The starting design is a 70-residue minibinder that lays two helices and their connecting loop against a strand of its target, a cytokinin riboside 5'-monophosphate phosphoribohydrolase from Alphaproteobacteria. All structures and binding changes here are computed, not measured.

Target sequence: MIKNKNINVCVFCGSKQGNKPCFLNNAKKLGYSISENKWNLVYGGGNQGLMGSLVDGFDSSRGDVISVVPISLNNKKILYENVSKKILVKNLLLRKQKMINLSDIIITLPGGFGTLDELLDILALNYLGIKKKKIIILNINKYWDPLKKLIENMKGYEFIDDLEKCNFYFFDTVDKTIKFIKNNL

Starting binder: SYNIEKDFVKIMKNIIEYAKDLYKKFPYSKEEREEQVEIIFEHYAKDYPEEFYLIFRKRFEKKKEELVNL

Co-folded model of the target and the binder:
């Protein structure tokens, strides 16, 4: 397997911190671990909650932070300004598409509707054969267990039939996530 | 009401100011600058009536290389 030193890891995550310290702590650890491996981070540009903690953990001396930002939100106080590059897009729909297109692998941290929207978008694109991105669902504190059950329900009721096409993997720790990425470069 | 000359000058001043600030802050390839100025143009021009937008679009295309090289 050929090692790619400049891989782009896209992270979908919430703009809020949640109700347990482990969410922020693991987001920060993920940011550090991505940079420790000299990978780049692609994310939505926010400075609050898990988004902020993710970038706070990232050592920008080892890799680049690339934010993808709708122009209508640019220069707002909610943006993380100390990034390596900011890519402007026309709207939230194109933000998702650009983030996916820039990424070599995708990790989903806990989050709300926006995070779930991003995750489901790439799962559907993989299922339809339009994309082939590896998707890690980082299931901190079992946050995504209800999603896991929902997906099992979709299969059980025969609304989906080939989950391997979706190309997703559940891990419960940052360390397992990083090990998987290293083994699948 | 809208004025073709005055409004286009305003749009171009806004694009130049925005692009210069953006280029100062971040490194971009020529191709990336082309994408960025296109998005900035749309941001300032999208709410004009269609007949004004089409005129501004045509004029913007003539100026685009200049904007990329700022």
């Amino acid at each position: 397997m050929i090692k790619n030193k400049n891989i782009n890891v896209c992270v979908f995550c919430g703009s809020k911190q949640g109700n347990k310290p482990c969410f922020l702590n693991n987001a920060k650890k993920l940011g550090y671990s991505i940079s420790e491996n000299k990978w780049n981070l692609v994310y939505g540009g926010g400075n609050q909650g898990l988004m902020g903690s993710l970038v706070d953990g990232f050592d920008s001396s080892r890799g680049d932070v690339i934010s993808v930002v709708p122009i209508s939100l640019n220069n707002k106080k909610i943006l993380y300004e100390n990034v390596s590059k900011k890519i402007l897009v026309k709207n939230l729909l194109l933000r998702k598409q650009k983030m996916i297109n820039l990424s070599d692998i995708i990790i989903t941290l806990p989050g709300g509707f926006g995070t779930l929207d991003e995750l489901l978008d790439i799962l559907a694109l993989n299922y339809l054969g339009i994309k082939k991105k590896k998707i890690i669902i980082l299931n901190i504190n079992k946050y995504w267990d209800p999603l896991k059950k929902l997906i099992e329900n979709m299969k059980g009721y025969e609304f989906i039939d080939d989950l391997e096409k979706c190309n997703f993997y559940f891990f419960d720790t940052v360390d397992k996530t990083i090990k998987f990425i290293k083994n699948n470069l | 009401s809208y004025n073709i000359e005055k409004d286009f000058v305003k749009i171009m001043k806004n694009i130049i100011e925005y692009a210069k600030d953006l280029y100062k802050k971040f490194p971009y390839s020529k191709e990336e600058r082309e994408e960025q100025v296109e998005i900035i143009f749309e941001h300032y021009a999208k709410d004009y009536p269609e007949e004004f937008y089409l005129i501004f679009r045509k004029r913007f295309e003539k100026k685009k290389e200049e904007l990329v090289n700022l």

The binder's Tyr18, Leu22, Ile39 and His43 cover a hydrophobic patch formed by target Ile71, Leu88 and Val89. Its loop residues Phe26 and Tyr28 lie by target Lys85 and Lys86, while its Glu32 and Glu35 form salt bridges with target Lys85 and Lys98, respectively. Each candidate is built on the template, the best design so far, and compared with it.

Mutating proline 27 to valine and isoleucine 39 to aspartate produces much looser predicted binding, with no reliable pose. Pro27 only grazes the target, but Ile39 rests on target Ile71, Leu88 and Val89. Burying a charge there is probably costly, although the two mutations cannot be separated.

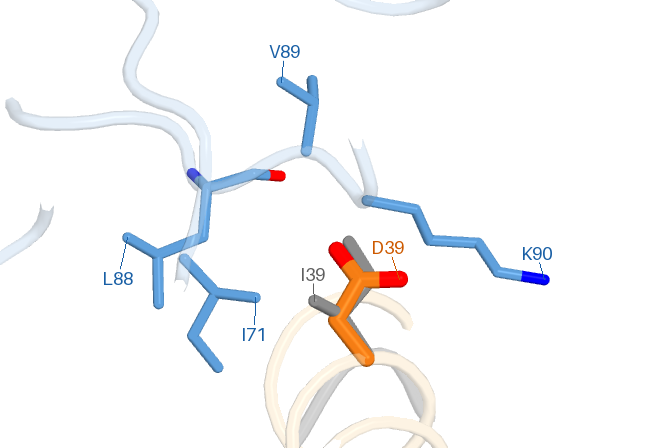
Isoleucine 39 to aspartate, overlaid on the template's pose near target Ile71, Leu88, Val89 and Lys90, with the old side chain gray, the new orange and target residues blue. The close-ups each come from a single predicted structure, whose polar contacts are dashed; the text goes by what most predictions agree on, which may be fewer bonds.

The combination of tyrosine 18 to arginine, glutamine 36 to tryptophan and glutamate 42 to glutamine is predicted to bind far more loosely, and its placement is uncertain. Arginine brings charge to the hydrophobic patch, and tryptophan may not fit where Gln36 hydrogen-bonds to the backbone of target Leu88. Glu42 has no steady contact to lose.

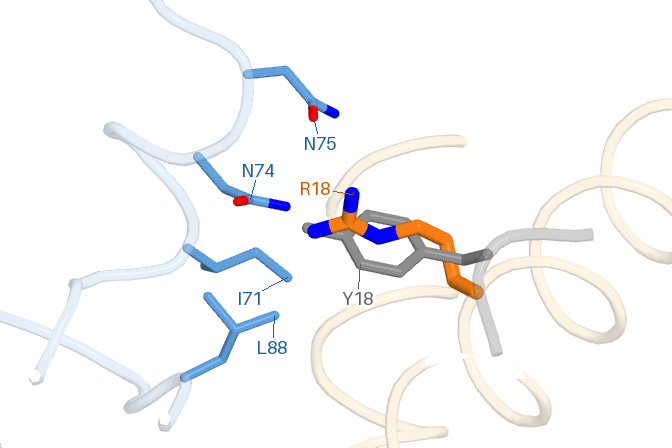
Tyrosine 18 to arginine, with target Ile71, Asn74, Asn75 and Leu88.

The model suggests that tyrosine 18 to phenylalanine, leucine 22 to methionine and glutamate 32 to lysine together hinder recognition. The binder moves to another surface, with Phe18 against target Phe171 and Phe180, and Met22 and Lys32 against target Tyr169. Repulsion between Lys32 and target Lys85 could disfavor the original site.

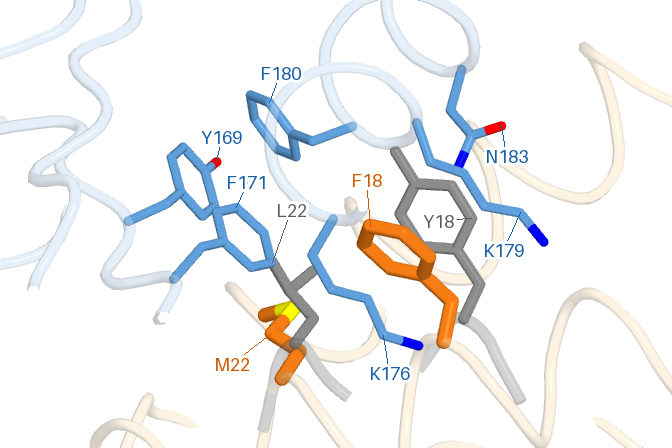
Tyrosine 18 to phenylalanine and leucine 22 to methionine, with the old binder overlaid on the new pose near target Tyr169, Phe171 and Phe180.

In the calculation, glutamate 42 to aspartate appears neutral. Glu42 has no steady partner and the shorter acid merely brushes target Lys90, so little changes. The template remains the starting design.

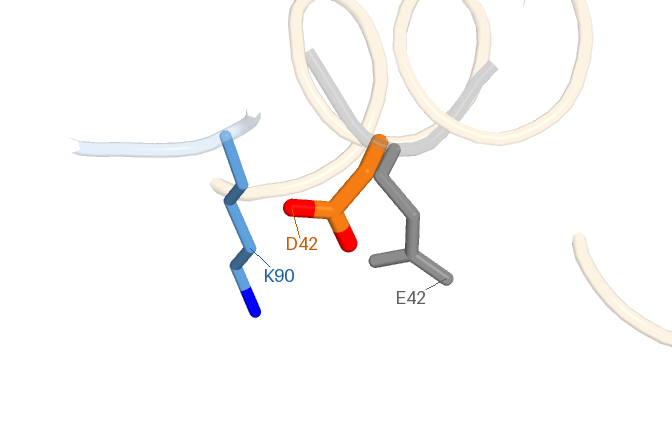
Glutamate 42 to aspartate, with target Lys90.

With phenylalanine 26 to tyrosine, glutamate 42 to aspartate and histidine 43 to phenylalanine, the binder is predicted to hold more tightly. Tyr26's hydroxyl adds a hydrogen bond to the backbone of target Glu81, and Phe43 gives target Ile71 a less polar neighbor than histidine. Either could help, since Asp42 alone is neutral. All three enter the template.

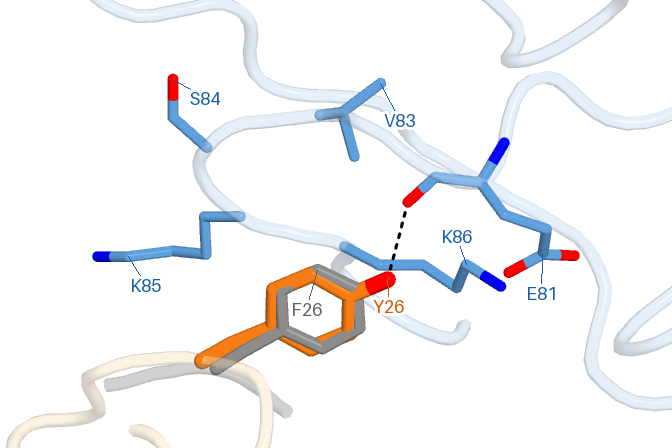
Phenylalanine 26 to tyrosine, with target Glu81, Val83, Ser84, Lys85 and Lys86.

Combining tyrosine 28 to phenylalanine, glutamate 32 to serine and isoleucine 39 to valine produces much looser modelled binding. Without the hydroxyl, Phe28 loses the hydrogen bond to the backbone of target Lys86, and Ser32 gives up the bridge to target Lys85. Val39 keeps all of isoleucine's partners, so suspicion falls on the lost polar contacts.

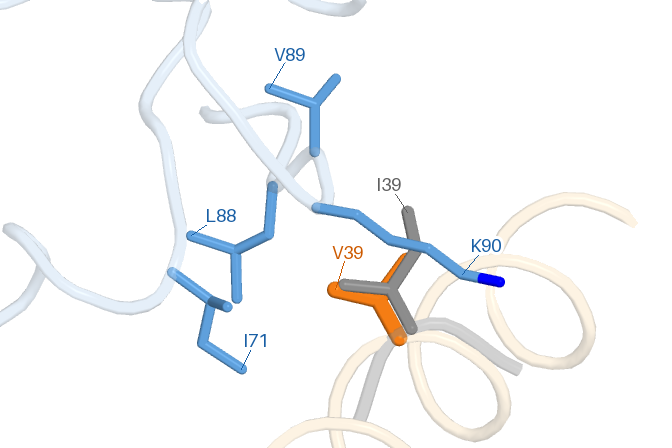
Isoleucine 39 to valine, with target Ile71, Leu88, Val89 and Lys90.

A candidate with glutamate 32 to leucine, glutamate 35 to alanine and phenylalanine 43 to methionine is expected to be far looser than the template, and finds no dependable pose. It removes the acids that pair with target Lys85 and Lys98, plus the ring on target Ile71, so there are several possible causes.

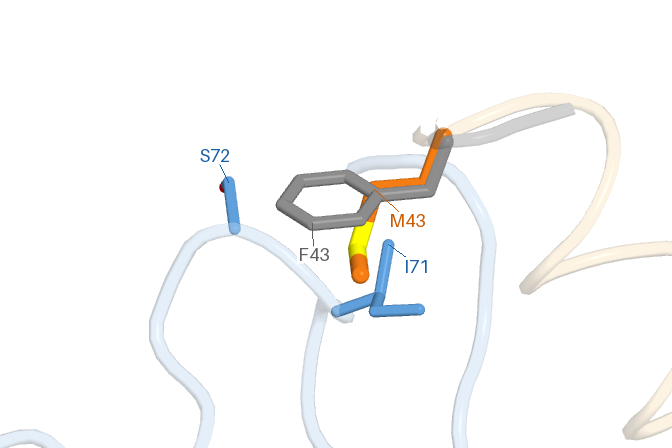
Phenylalanine 43 to methionine, overlaid on the template's pose near target Ile71 and Ser72.

The model suggests that glutamate 32 to phenylalanine severely hinders recognition. This mutation alone leaves the binder without a credible placement. Glu32 both packs against target Lys85 and complements its charge, and a bulky ring offers no salt bridge.

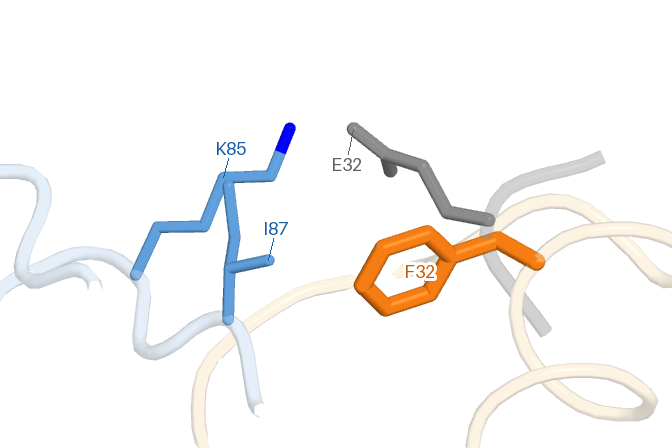
Glutamate 32 to phenylalanine, with target Lys85 and Ile87.

By the calculation, glutamate 32 to glutamine appears to compromise binding. Glutamine is nearly the same shape and hydrogen-bonds to target Lys85, but is uncharged. Elsewhere, Tyr28 gains packing on target Lys86 and Ile39 loses it on target Lys90. This close substitution suggests that the charge itself matters.

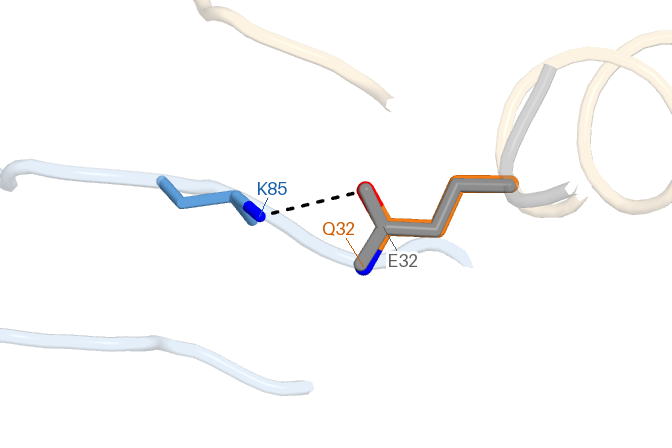
Glutamate 32 to glutamine, with target Lys85.

Once tyrosine 18 to phenylalanine and aspartate 21 to leucine are introduced, the binder is expected to bind more tightly. Phe18 still covers target Ile71 and Leu88 but loses tyrosine's hydrogen bond to target Asn74. Tyr26 also lets go of target Glu81 and Val83, and position 21 has no steady contact before or after. The contacts do not explain the gain. Both mutations join the template.

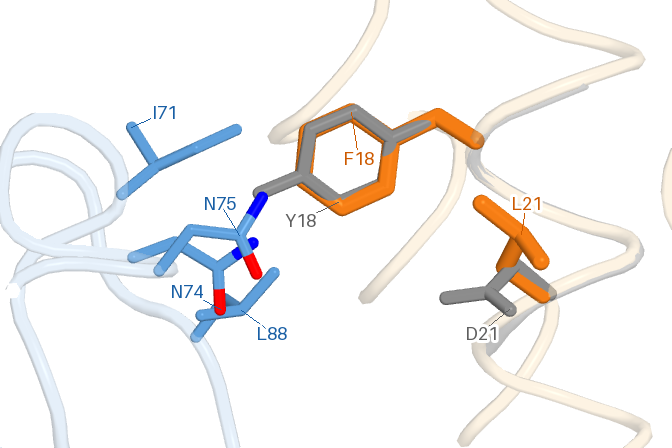
Tyrosine 18 to phenylalanine and aspartate 21 to leucine, with target Ile71, Asn74, Asn75 and Leu88.

Changing glutamate 35 to lysine produces much looser predicted binding, with no trustworthy pose. The bridge to target Lys98 is lost, and the two positive charges probably repel.

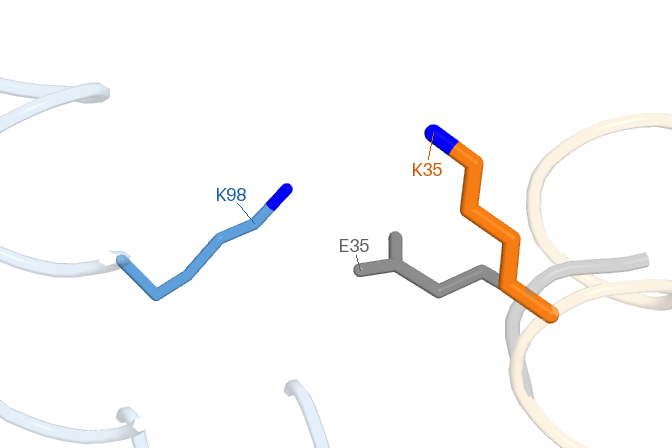
Glutamate 35 to lysine, with target Lys98.

The pairing of phenylalanine 18 to asparagine and isoleucine 39 to lysine is computed to be far looser than the template, and no clear pose emerges. Both original residues cover target Ile71 and Leu88. Polar replacements likely suit that patch poorly, and Lys39 would also approach target Lys90.

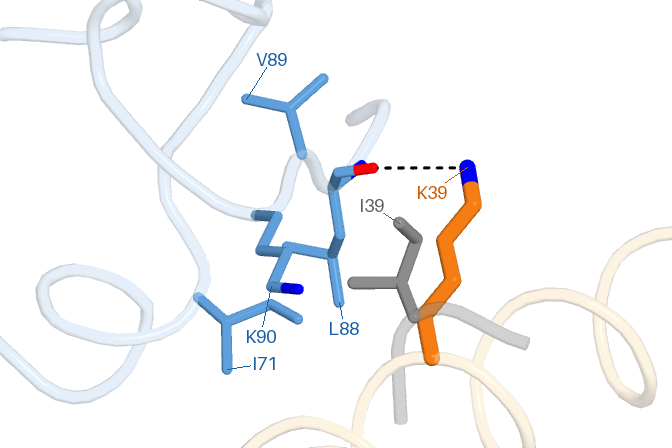
Isoleucine 39 to lysine, with target Ile71, Leu88, Val89 and Lys90.

The model suggests that tyrosine 26 to tryptophan, tyrosine 28 to serine and isoleucine 39 to methionine greatly hinder recognition, leaving placement unresolved. Serine is probably too short to reach the backbone of target Lys86 as Tyr28 does, while the other two reshape the packing along the strand.

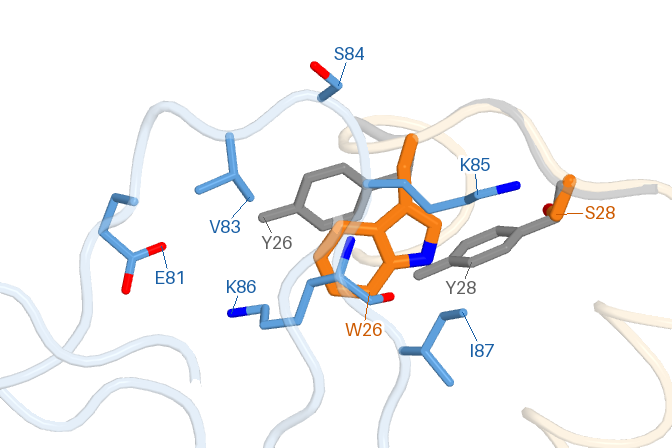
Tyrosine 26 to tryptophan and tyrosine 28 to serine, overlaid on the template's pose near target Ser84, Lys85 and Lys86.

In the calculation, tyrosine 28 to isoleucine, glutamate 32 to tyrosine and glutamine 36 to alanine appear to compromise binding severely. No convincing pose remains, plausibly because the bridge to target Lys85 and the hydrogen bonds to the backbone at target Lys86 and Leu88 are all removed.

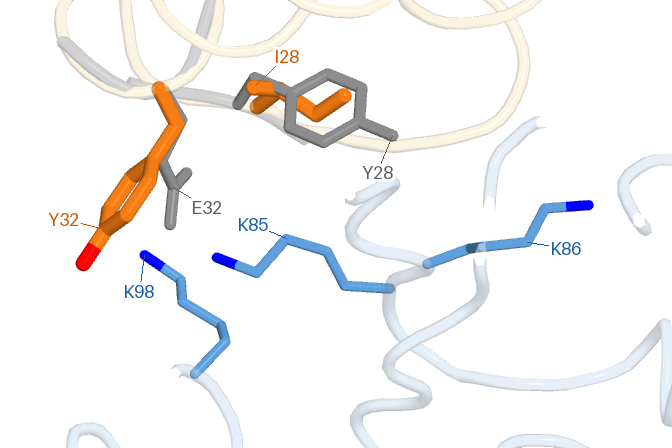
Tyrosine 28 to isoleucine and glutamate 32 to tyrosine, overlaid on the template's pose near target Lys85, Lys86 and Lys98.

With glutamate 32 to leucine, the binder is predicted to hold much more loosely. Leucine only skims target Lys85 and Ile87, and Tyr26's renewed packing on target Val83 does not compensate. Like phenylalanine, it costs more than glutamine, which suggests that a polar contact preserves part of glutamate's contribution.

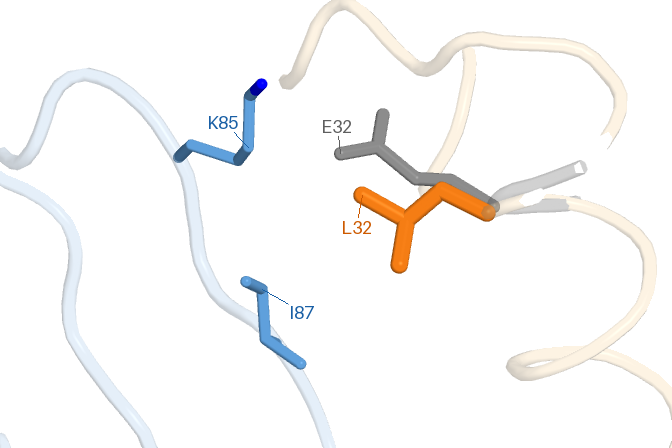
Glutamate 32 to leucine, with target Lys85 and Ile87.

Together, proline 27 to aspartate, tyrosine 28 to asparagine and isoleucine 39 to leucine produce much looser modelled binding and no settled pose. The loop loses a rigid proline and the ring lying on target Lys85, while leucine branches differently over the hydrophobic patch. Any of these could contribute.

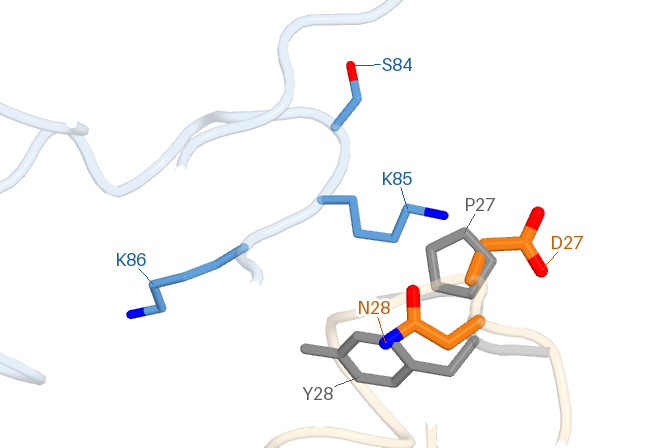
Proline 27 to aspartate and tyrosine 28 to asparagine, overlaid on the template's pose near target Ser84, Lys85 and Lys86.

A candidate with the single mutation isoleucine 39 to valine is predicted to bind more tightly than the template, and is carried forward. Valine retains target Ile71, Leu88, Val89 and Lys90 as partners. Binder Glu38 gains a salt bridge to Lys90, although binder Arg57 also nears that like charge. Trimming one methyl group may let the helix settle more favorably. The earlier loss with Val39 therefore likely arises from the accompanying mutations at 28 and 32.

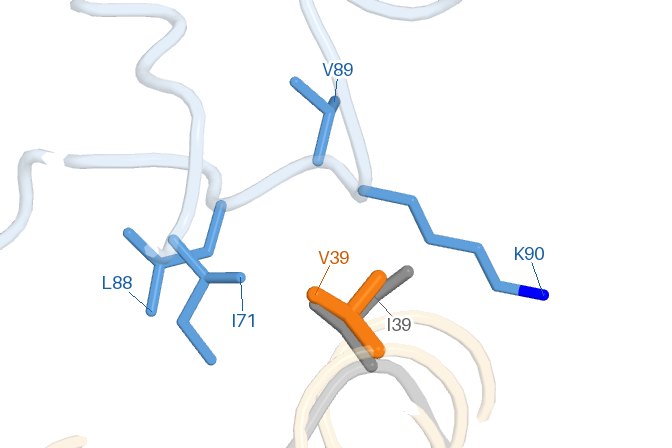
Isoleucine 39 to valine, with target Ile71, Leu88, Val89 and Lys90.

This candidate is the best overall, with a confidently modelled interface and far better predicted binding than the start. It carries Phe18, Leu21, Tyr26, Val39, Asp42 and Phe43.

Final binder: SYNIEKDFVKIMKNIIEFAKLLYKKYPYSKEEREEQVEVIFDFYAKDYPEEFYLIFRKRFEKKKEELVNL

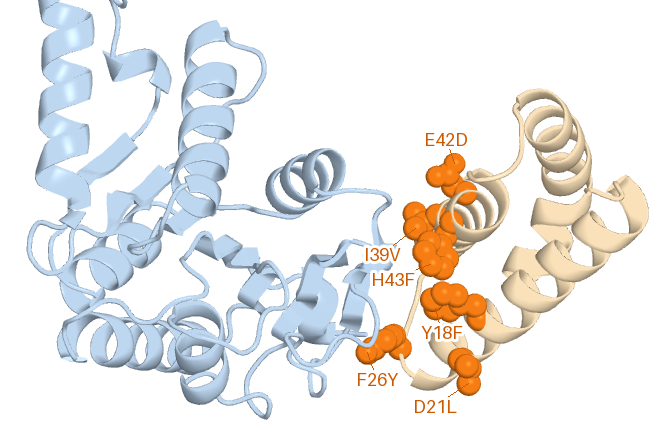
The final complex, with the target pale blue, the binder pale orange and side chains that differ from the start as orange spheres.

For this target, the predictions favor a hydrophobic center bordered by acids. Binder Phe18, Leu22, Val39 and Phe43 cover the patch around target Ile71 and Leu88, with valine preferred to isoleucine at 39. Binder Tyr26 lies along target Ser84 to Lys86, while Tyr28 and Gln36 hydrogen-bond to the strand's backbone. Those two appear worth keeping, though neither is mutated alone.

The clearest preference is for glutamate at binder position 32, facing target Lys85. Binder Glu35 and Glu38 likewise pair with target Lys98 and Lys90, and binder Lys25 with target Glu81, while position 42 accepts either acid. The predictions argue against neutralizing position 32, placing a positive charge at 35 and, less directly, putting polar or charged side chains on the hydrophobic patch.